Side-chain preferences in a minibinder for DNA polymerase III subunit chi

The target is the chi subunit of DNA polymerase III, the bacterial replicative polymerase, from Gilvimarinus.

Target sequence: MTEVDFYILSSDDHDKRLAFASRLCEKAINSGRKVVIAAEDDAQQVSIAQRLNSERPESYLPWRLSDAIDNGEPIVLDCQGECGNHHDVLINLCPQLPGYFSRFTRMAEVVIQTEAVLSHTRQHWSFLGERGYLIRHHKLGRAHNL

Starting binder sequence: LAELRRKYLKIVIRLQRELDRELAAVSSEREKIRIIRKYKRRIKAVFDELNRLVAEEKEREWRRTGVPPSEIN

Structure prediction before any mutation:
Amino acid sequence: MTEVDFYILSSDDHDKRLAFASRLCEKAINSGRKVVIAAEDDAQQVSIAQRLNSERPESYLPWRLSDAIDNGEPIVLDCQGECGNHHDVLINLCPQLPGYFSRFTRMAEVVIQTEAVLSHTRQHWSFLGERGYLIRHHKLGRAHNL
Amino acid sequence: LAELRRKYLKIVIRLQRELDRELAAVSSEREKIRIIRKYKRRIKAVFDELNRLVAEEKEREWRRTGVPPSEIN
């Protein structure tokens, strides 16, 4: 059954949200897991893709789009509702829970202090809690350390 | 804008796959690091070009319709 983690940042900055998601993705990859990042729209998808490439000069975090031919990339970027064959870690940045979320061992949501993100993630929290999912909350300070 | 973004993301995917092939052809860690840095510069250039084209398209839309760039996704 999917285990859910909410990472609650102290910032309202969307760029810090994507930076945290990128670091979370890197940690998962370095532990040998596969990742899907569910992006809200194509602009956010570009932003997260760019962060994955530029996070550190010596790191290599290969990704593909969810509708691209699978060539063994450990990271899938999705904004079309398709997760491919990965089922380890889902990082959700969408206002909606992806329909495929329960296929994953773990789902993470990254929460910032904007009204929209707070509202959507509270709805996800309520939905998941009513259905008996294991939920963990991580309230992070200004450094946003994992 | 969505089609432009997808086009450029596909170019990055191709570069990543080319990088993987070059990494598979060498065993030296020094050479692997050199190849990674080479491709990351090329990939950065692709993102820089995409960002420029998106900004130009938002400026064209502003001039045509009056919708400011901050309101265009």
């Amino acid at each position: 059954m999917t285990e859910v983690d909410f990472y609650i940042l102290s910032s309202d900055d969307h760029d810090k949200r994507l930076a945290f998601a990128s670091r979370l993705c890197e940690k998962a990859i370095n532990s040998g897991r596969k990742v899907v990042i569910a992006a809200e729209d194509d602009a956010q998808q570009v932003s997260i893709a760019q962060r994955l490439n530029s996070e550190r000069p010596e790191s290599y975090l290969p990704w593909r789009l969810s509708d691209a031919i699978d060539n063994g990339e450990p990271i899938v970027l999705d904004c079309q509702g398709e997760c491919g064959n990965h089922h380890d870690v889902l990082i959700n940045l969408c206002p909606q829970l992806p329909g495929y979320f329960s296929r994953f061992t773990r789902m993470a949501e990254v929460v910032i202090q904007t009204e929209a993100v707070l509202s959507h993630t509270r709805q996800h929290w309520s939905f998941l809690g009513e259905r008996g999912y294991l939920i963990r909350h991580h309230k992070l300070g200004r450094a946003h350390n994992l | 804008l969505a089609e432009l973004r997808r086009k450029y993301l596909k170019i990055v995917i191709r570069l990543q796959r080319e990088l993987d092939r070059e990494l598979a052809a060498v065993s030296s860690e020094r050479e692997k690091i050199r190849i990674i840095r080479k491709y990351k510069r090329r990939i950065k250039a692709v993102f820089d070009e995409l960002n420029r084209l998106v900004a130009e398209e938002k400026e064209r839309e502003w001039r045509r319709t009056g919708v400011p760039p901050s309101e265009i996704n």

The site comprises a helix bearing target D42, V46, Q50 and N53, a loop from R56 to P62, a strand from W63 to L65, and a further loop containing the acidic D67 and E73. The 73-residue binder lays two helices across this surface. All structures and binding outcomes here are computed predictions, without experimental support. Each mutant is compared with the parent sequence, meaning the best design at that point, and mutations always refer to the binder.

The first mutant combines L1I and A2G at the N-terminus, where L1 has no stable contact and A2 only grazes target D42. If these mutations were made, binding would probably be little affected, and the parent sequence stays. I1 remains free and G2 still grazes D42, suggesting that this end contributes little.

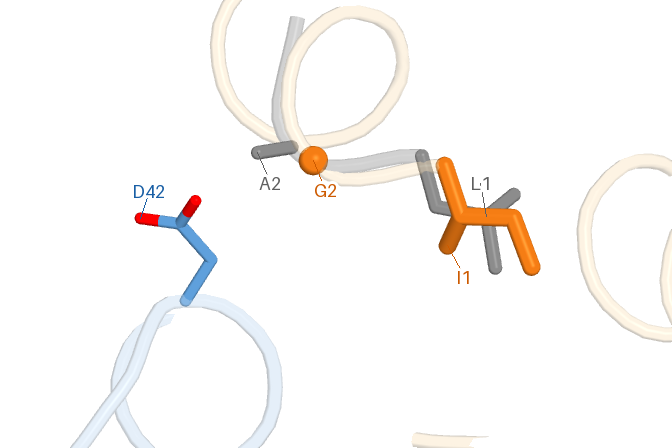
L1I and A2G beside target D42, with old side chains in gray, new ones in orange and target residues in blue. In every panel, a dashed line is a polar contact in that particular model; the description keeps to bonds found in a majority of the models.

K10Y replaces a first-helix lysine that makes no lasting contact with the target. Given this mutation, the model would expect improved binding, and Y10 enters the parent sequence. The tyrosine rests against target L65 and A68 and hydrogen-bonds to D67. Its ring and hydroxyl appear to suit a patch where nonpolar and acidic residues meet.

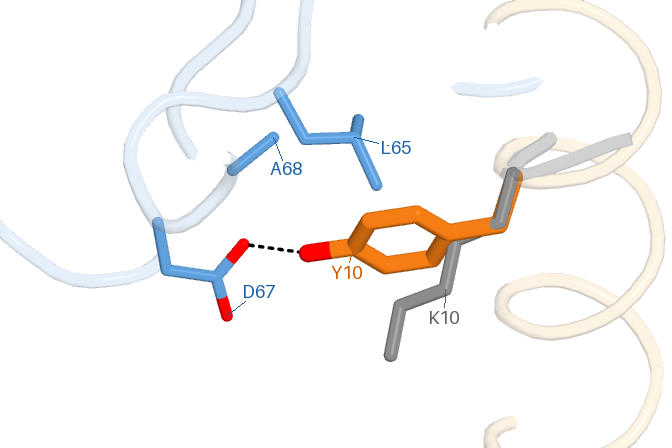
K10Y with target L65, D67 and A68.

R37Y and V67I alter a second-helix arginine that forms a salt bridge with target E58 and a loop valine with no steady contact. Swapped into the parent sequence, the pair is predicted to impair binding severely and is discarded. The binder can no longer be placed with confidence. Loss of the salt bridge is a plausible cause, although this mutant cannot separate the two changes.

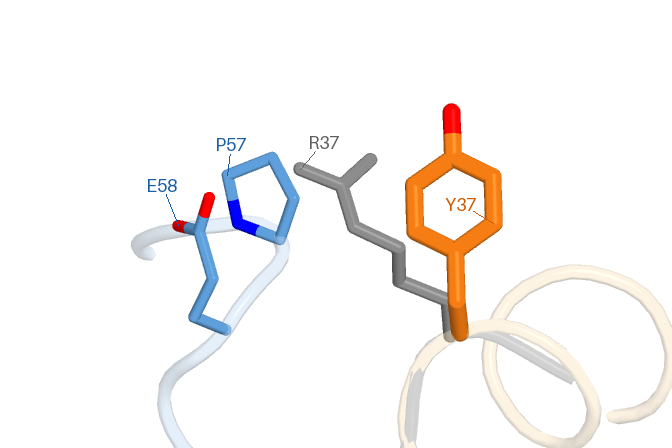
R37Y near target P57 and E58, with the mutant laid onto the parent's pose.

R5V with R37L changes the first-helix arginine lying against target D42, A43 and V46, along with the partner of target E58. This mutant's affinity is estimated to be far below that of the parent sequence, which is retained. V5 keeps target D42 and V46 but loses A43, L37 meets target P57 in place of the salt bridge, and binder N73 loses its hydrogen bond to target D41. Either mutation, or both, could be responsible.

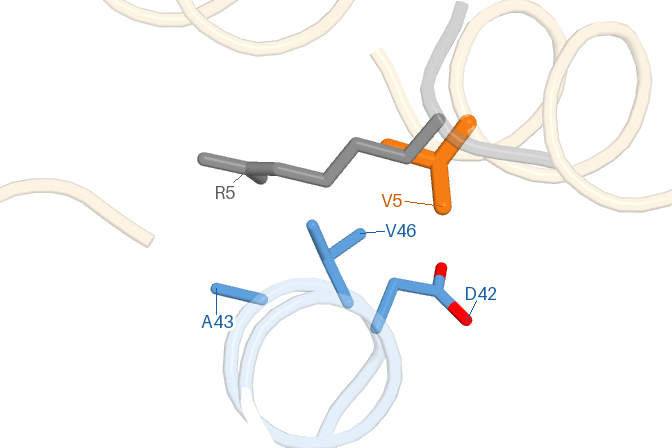
R5V with target D42, A43 and V46.

R37Y is next made alone, again removing the arginine paired with target E58. The model suggests that this leaves affinity much lower than before, and it is not kept. No reliable pose emerges, so R37Y suffices to explain the earlier result with V67I. Both uncharged replacements accompany large predicted losses, which points to a need for positive charge opposite E58.

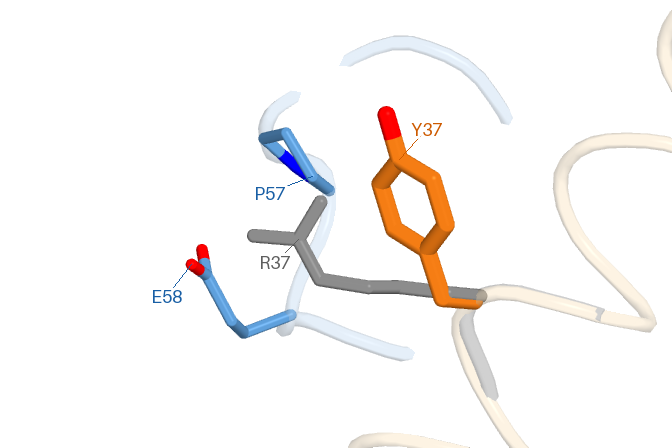
R37Y alone, superposed on the parent's pose beside target P57 and E58.

Q16K replaces a first-helix glutamine that hydrogen-bonds to target Y60 and W63 and packs against the latter. With this mutation, binding would probably be compromised, so Q16 stays. The lysine still contacts W63 but exchanges those bonds for one to the backbone of target L61. An amide both donates and accepts hydrogen bonds, whereas lysine only donates, which may explain the loss.

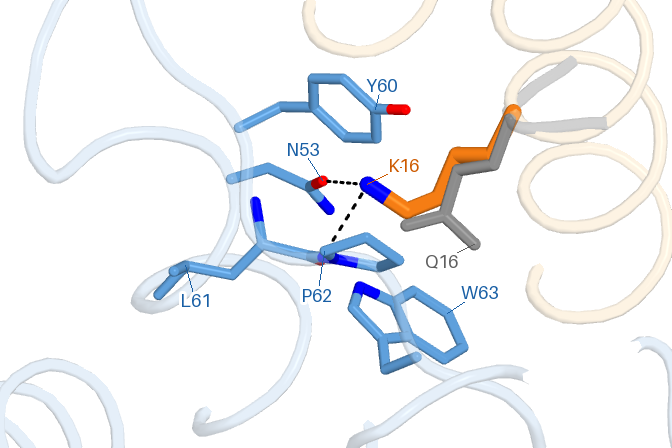
Q16K among target N53, Y60, L61, P62 and W63.

L1F and K40R change the free N-terminal leucine and a second-helix lysine bonded to the backbone of target N53, R56 and S59. The model expects essentially unaltered binding, and neither is adopted. F1 brushes target D42, while R40 bonds to the backbone of target N53, S54 and R56 and lies against S54 and P57. Binder Q16 also gains a hydrogen bond to target N53. Arginine seems able to stand in for lysine as a positively charged donor to backbone carbonyls.

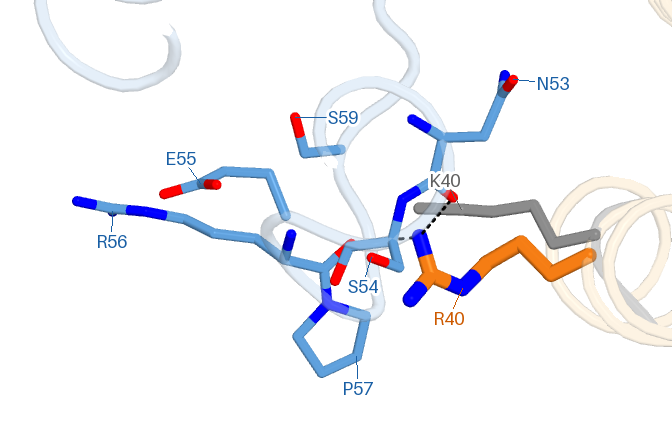
K40R with target N53 to P57 and S59.

L19M alters a first-helix leucine resting on target Y60. Introduced into the parent sequence, it impairs predicted binding and is dropped. The binder adopts a different pose, in which M19 meets target Q50 and N53. The longer side chain may fit the original arrangement poorly, although the contacts do not show why.

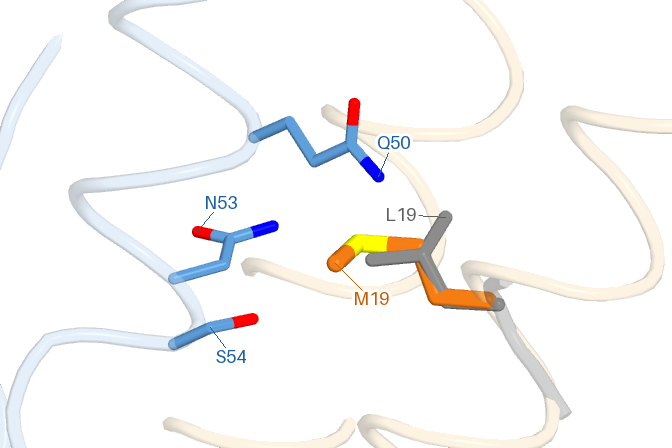
L19M near target Q50, N53 and S54, with the old binder laid onto the new pose.

A2S and Y10K replace the alanine grazing target D42 and the tyrosine engaging target L65, D67 and A68. Affinity is estimated to be close to that of the parent sequence, which keeps A2 and Y10. K10 has no stable contact, but S2 hydrogen-bonds to D42. That bond may offset the loss of the tyrosine, though A2S is not examined alone.

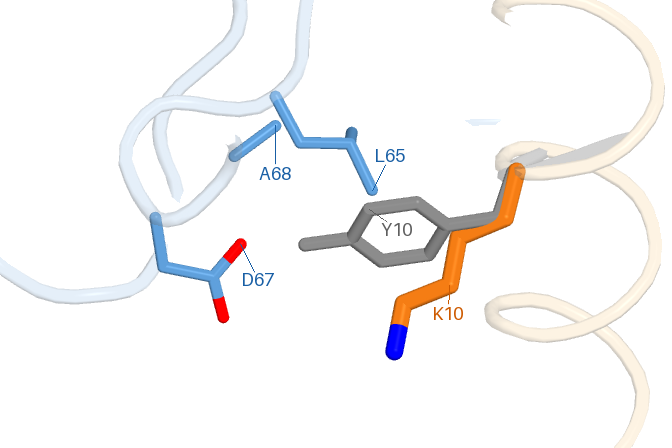
Y10K with target L65, D67 and A68.

R6N and K40E remove a first-helix arginine salt-bridged to target D67 and the lysine that bonds to the backbone of target N53, R56 and S59. The model suggests that they leave affinity far lower, and both are rejected. The mutant has no dependable pose. Glutamate cannot donate hydrogen bonds to carbonyls and may be repelled by target E58, but the lost salt bridge could matter too.

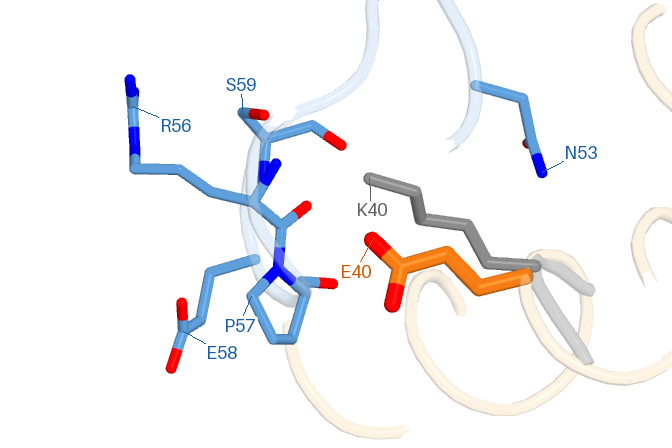
K40E near target N53 and R56 to S59, with the mutant laid onto the parent's pose.

V12I and L19A change first-helix residues that contact target W63 and Y60, respectively. If both were made, binding would probably be improved, and they join the parent sequence. I12 stays against W63, while A19 scarcely reaches Y60. Binder Q16 gains contact with target P62, binder K40 adds a backbone hydrogen bond to target N53, and binder D20 stops packing against Y60. More bulk at position 12 and less at 19 may let the helices settle better, but neither mutation can be credited separately.

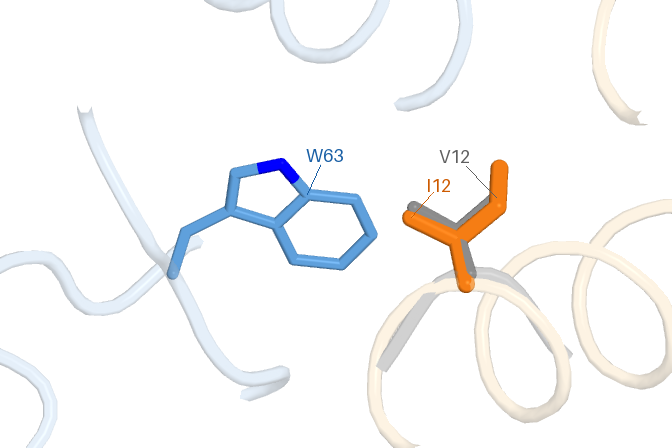
V12I against target W63.

I33L exchanges a second-helix isoleucine, which has no persistent target contact, for its isomer. Given this mutation, the model would expect greatly diminished binding, so I33 remains. The pose changes, bringing L33 against target V46 and L65. The original contacts do not explain this sensitivity, though altered packing within the binder is one possibility.

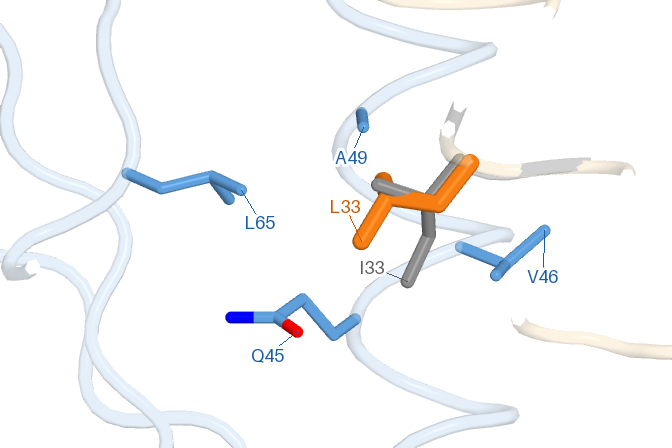
I33L near target Q45, V46, A49 and L65, with the old binder superposed on the new pose.

Y10V and I13L affect the tyrosine at target L65, D67 and A68 and a first-helix isoleucine lying across target W63, R64 and L65. Swapped into the parent sequence, they do not appreciably alter predicted binding and are not carried forward. V10 only skims L65, L13 retains W63 and R64, and binder D20 comes near the like-charged target E73. Thinner coverage of L65 thus seems tolerable in this background, for reasons the contacts leave unclear.

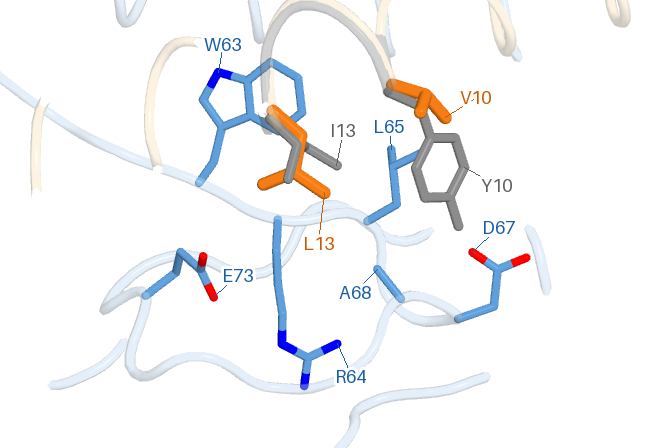
Y10V and I13L with target W63, R64, L65, D67, A68 and E73.

L1R and F47L replace the terminal leucine, now grazing target D42, and a second-helix phenylalanine covering target V46, A49 and Q50. The mutant's estimated affinity is similar to that of the parent sequence, which stands. R1 remains marginal, L47 keeps A49 and Q50, and binder L9 loses contact with target Q45. An aliphatic side chain apparently does enough of the ring's work.

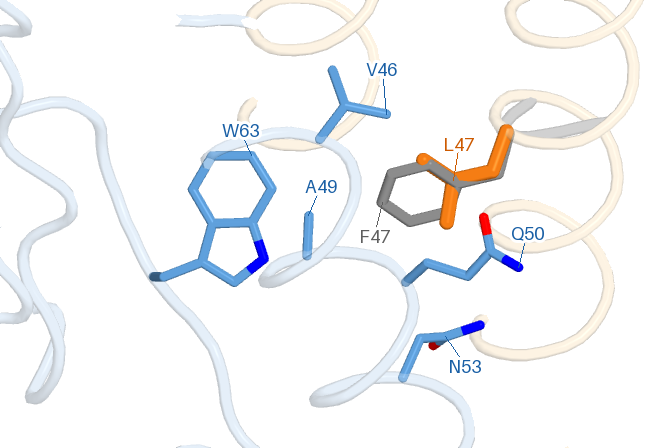
F47L with target V46, A49, Q50, N53 and W63.

R14E and D20E change a first-helix arginine without stable contacts and the aspartate hydrogen-bonded to target Y60. The model suggests that affinity stays about where it was, and the parent sequence is unchanged. E14 makes no lasting contact and E20 preserves the bond, so either length of acidic side chain seems adequate.

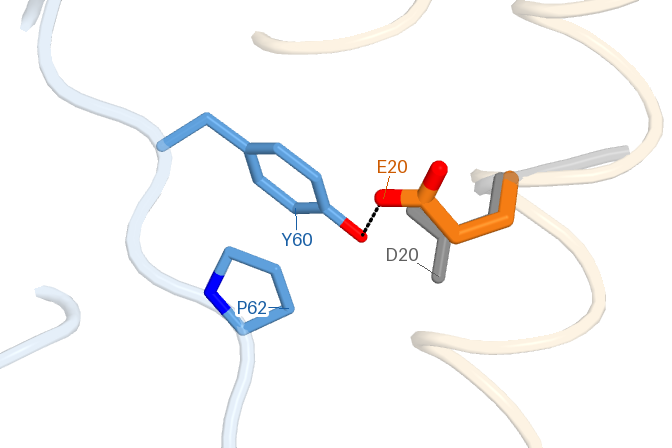
D20E with target Y60 and P62.

Q16K and I43Y replace the glutamine engaging target Y60, P62 and W63 and a second-helix isoleucine resting on target N53. Were both made, binding would probably be badly compromised, and neither is kept. In a different pose, K16 bonds to the backbone of target N53, R56, P57 and S59, while Y43 meets target N53 and Y60. K16 appears to take over the site normally held by binder K40. Q16K alone lowers predicted binding in an earlier parent, and the bulky tyrosine may add to the disturbance.

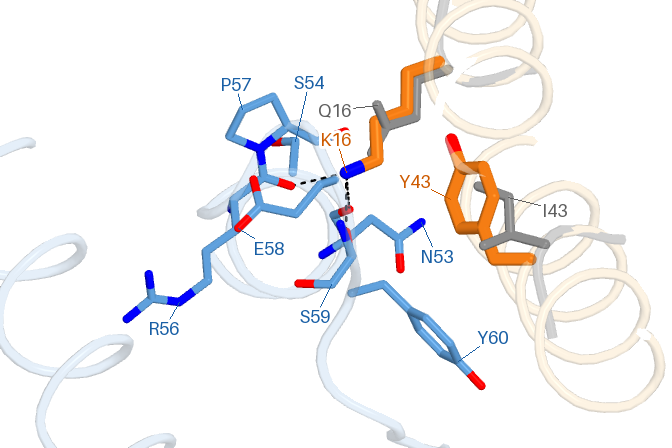
Q16K and I43Y near target N53, S54 and R56 to Y60, with the old binder laid onto the new pose.

The best design carries K10Y, V12I and L19A. Its interface is confidently modelled, and its predicted binding is far better than that of the starting design.

Final binder sequence: LAELRRKYLYIIIRLQREADRELAAVSSEREKIRIIRKYKRRIKAVFDELNRLVAEEKEREWRRTGVPPSEIN

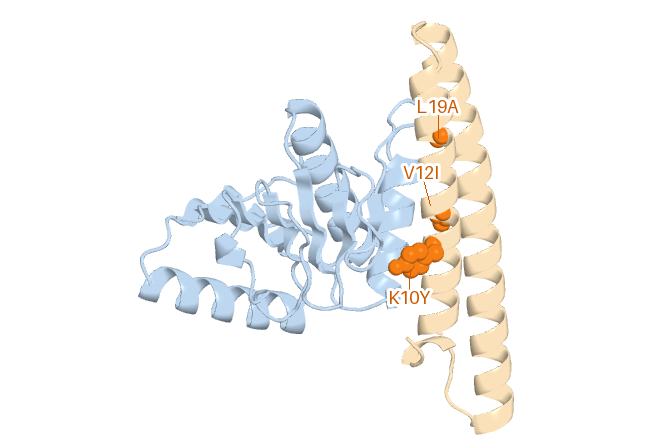
The final complex, with the target in pale blue, the binder in pale orange and the side chains changed by K10Y, V12I and L19A as orange spheres.

The predictions favor a binder that combines specific polar anchors with broad nonpolar packing. The anchors are a glutamine at binder position 16 for target Y60 and W63, a lysine or arginine at 40 for the backbone around target N53 and R56, and an acidic residue at 20 for target Y60. Arginine is also favored at 37, although its salt bridge to target E58 is not among the final contacts. Binder R5, R6 and R17 complement target D42, D67 and E73.

For packing, the predictions favor aliphatic residues at binder positions 9, 12 and 13 over target W63, and phenylalanine or leucine at 47 against the target helix. Isoleucine at 12 with alanine at 19 is favored as a pair, and tyrosine at 10 helps but is replaceable in some combinations. The changes to avoid are lysine at 16, methionine at 19, leucine at 33 and tyrosine at 37. Leucine at 37 and glutamate at 40 are also suspect, though they are seen only in double mutants.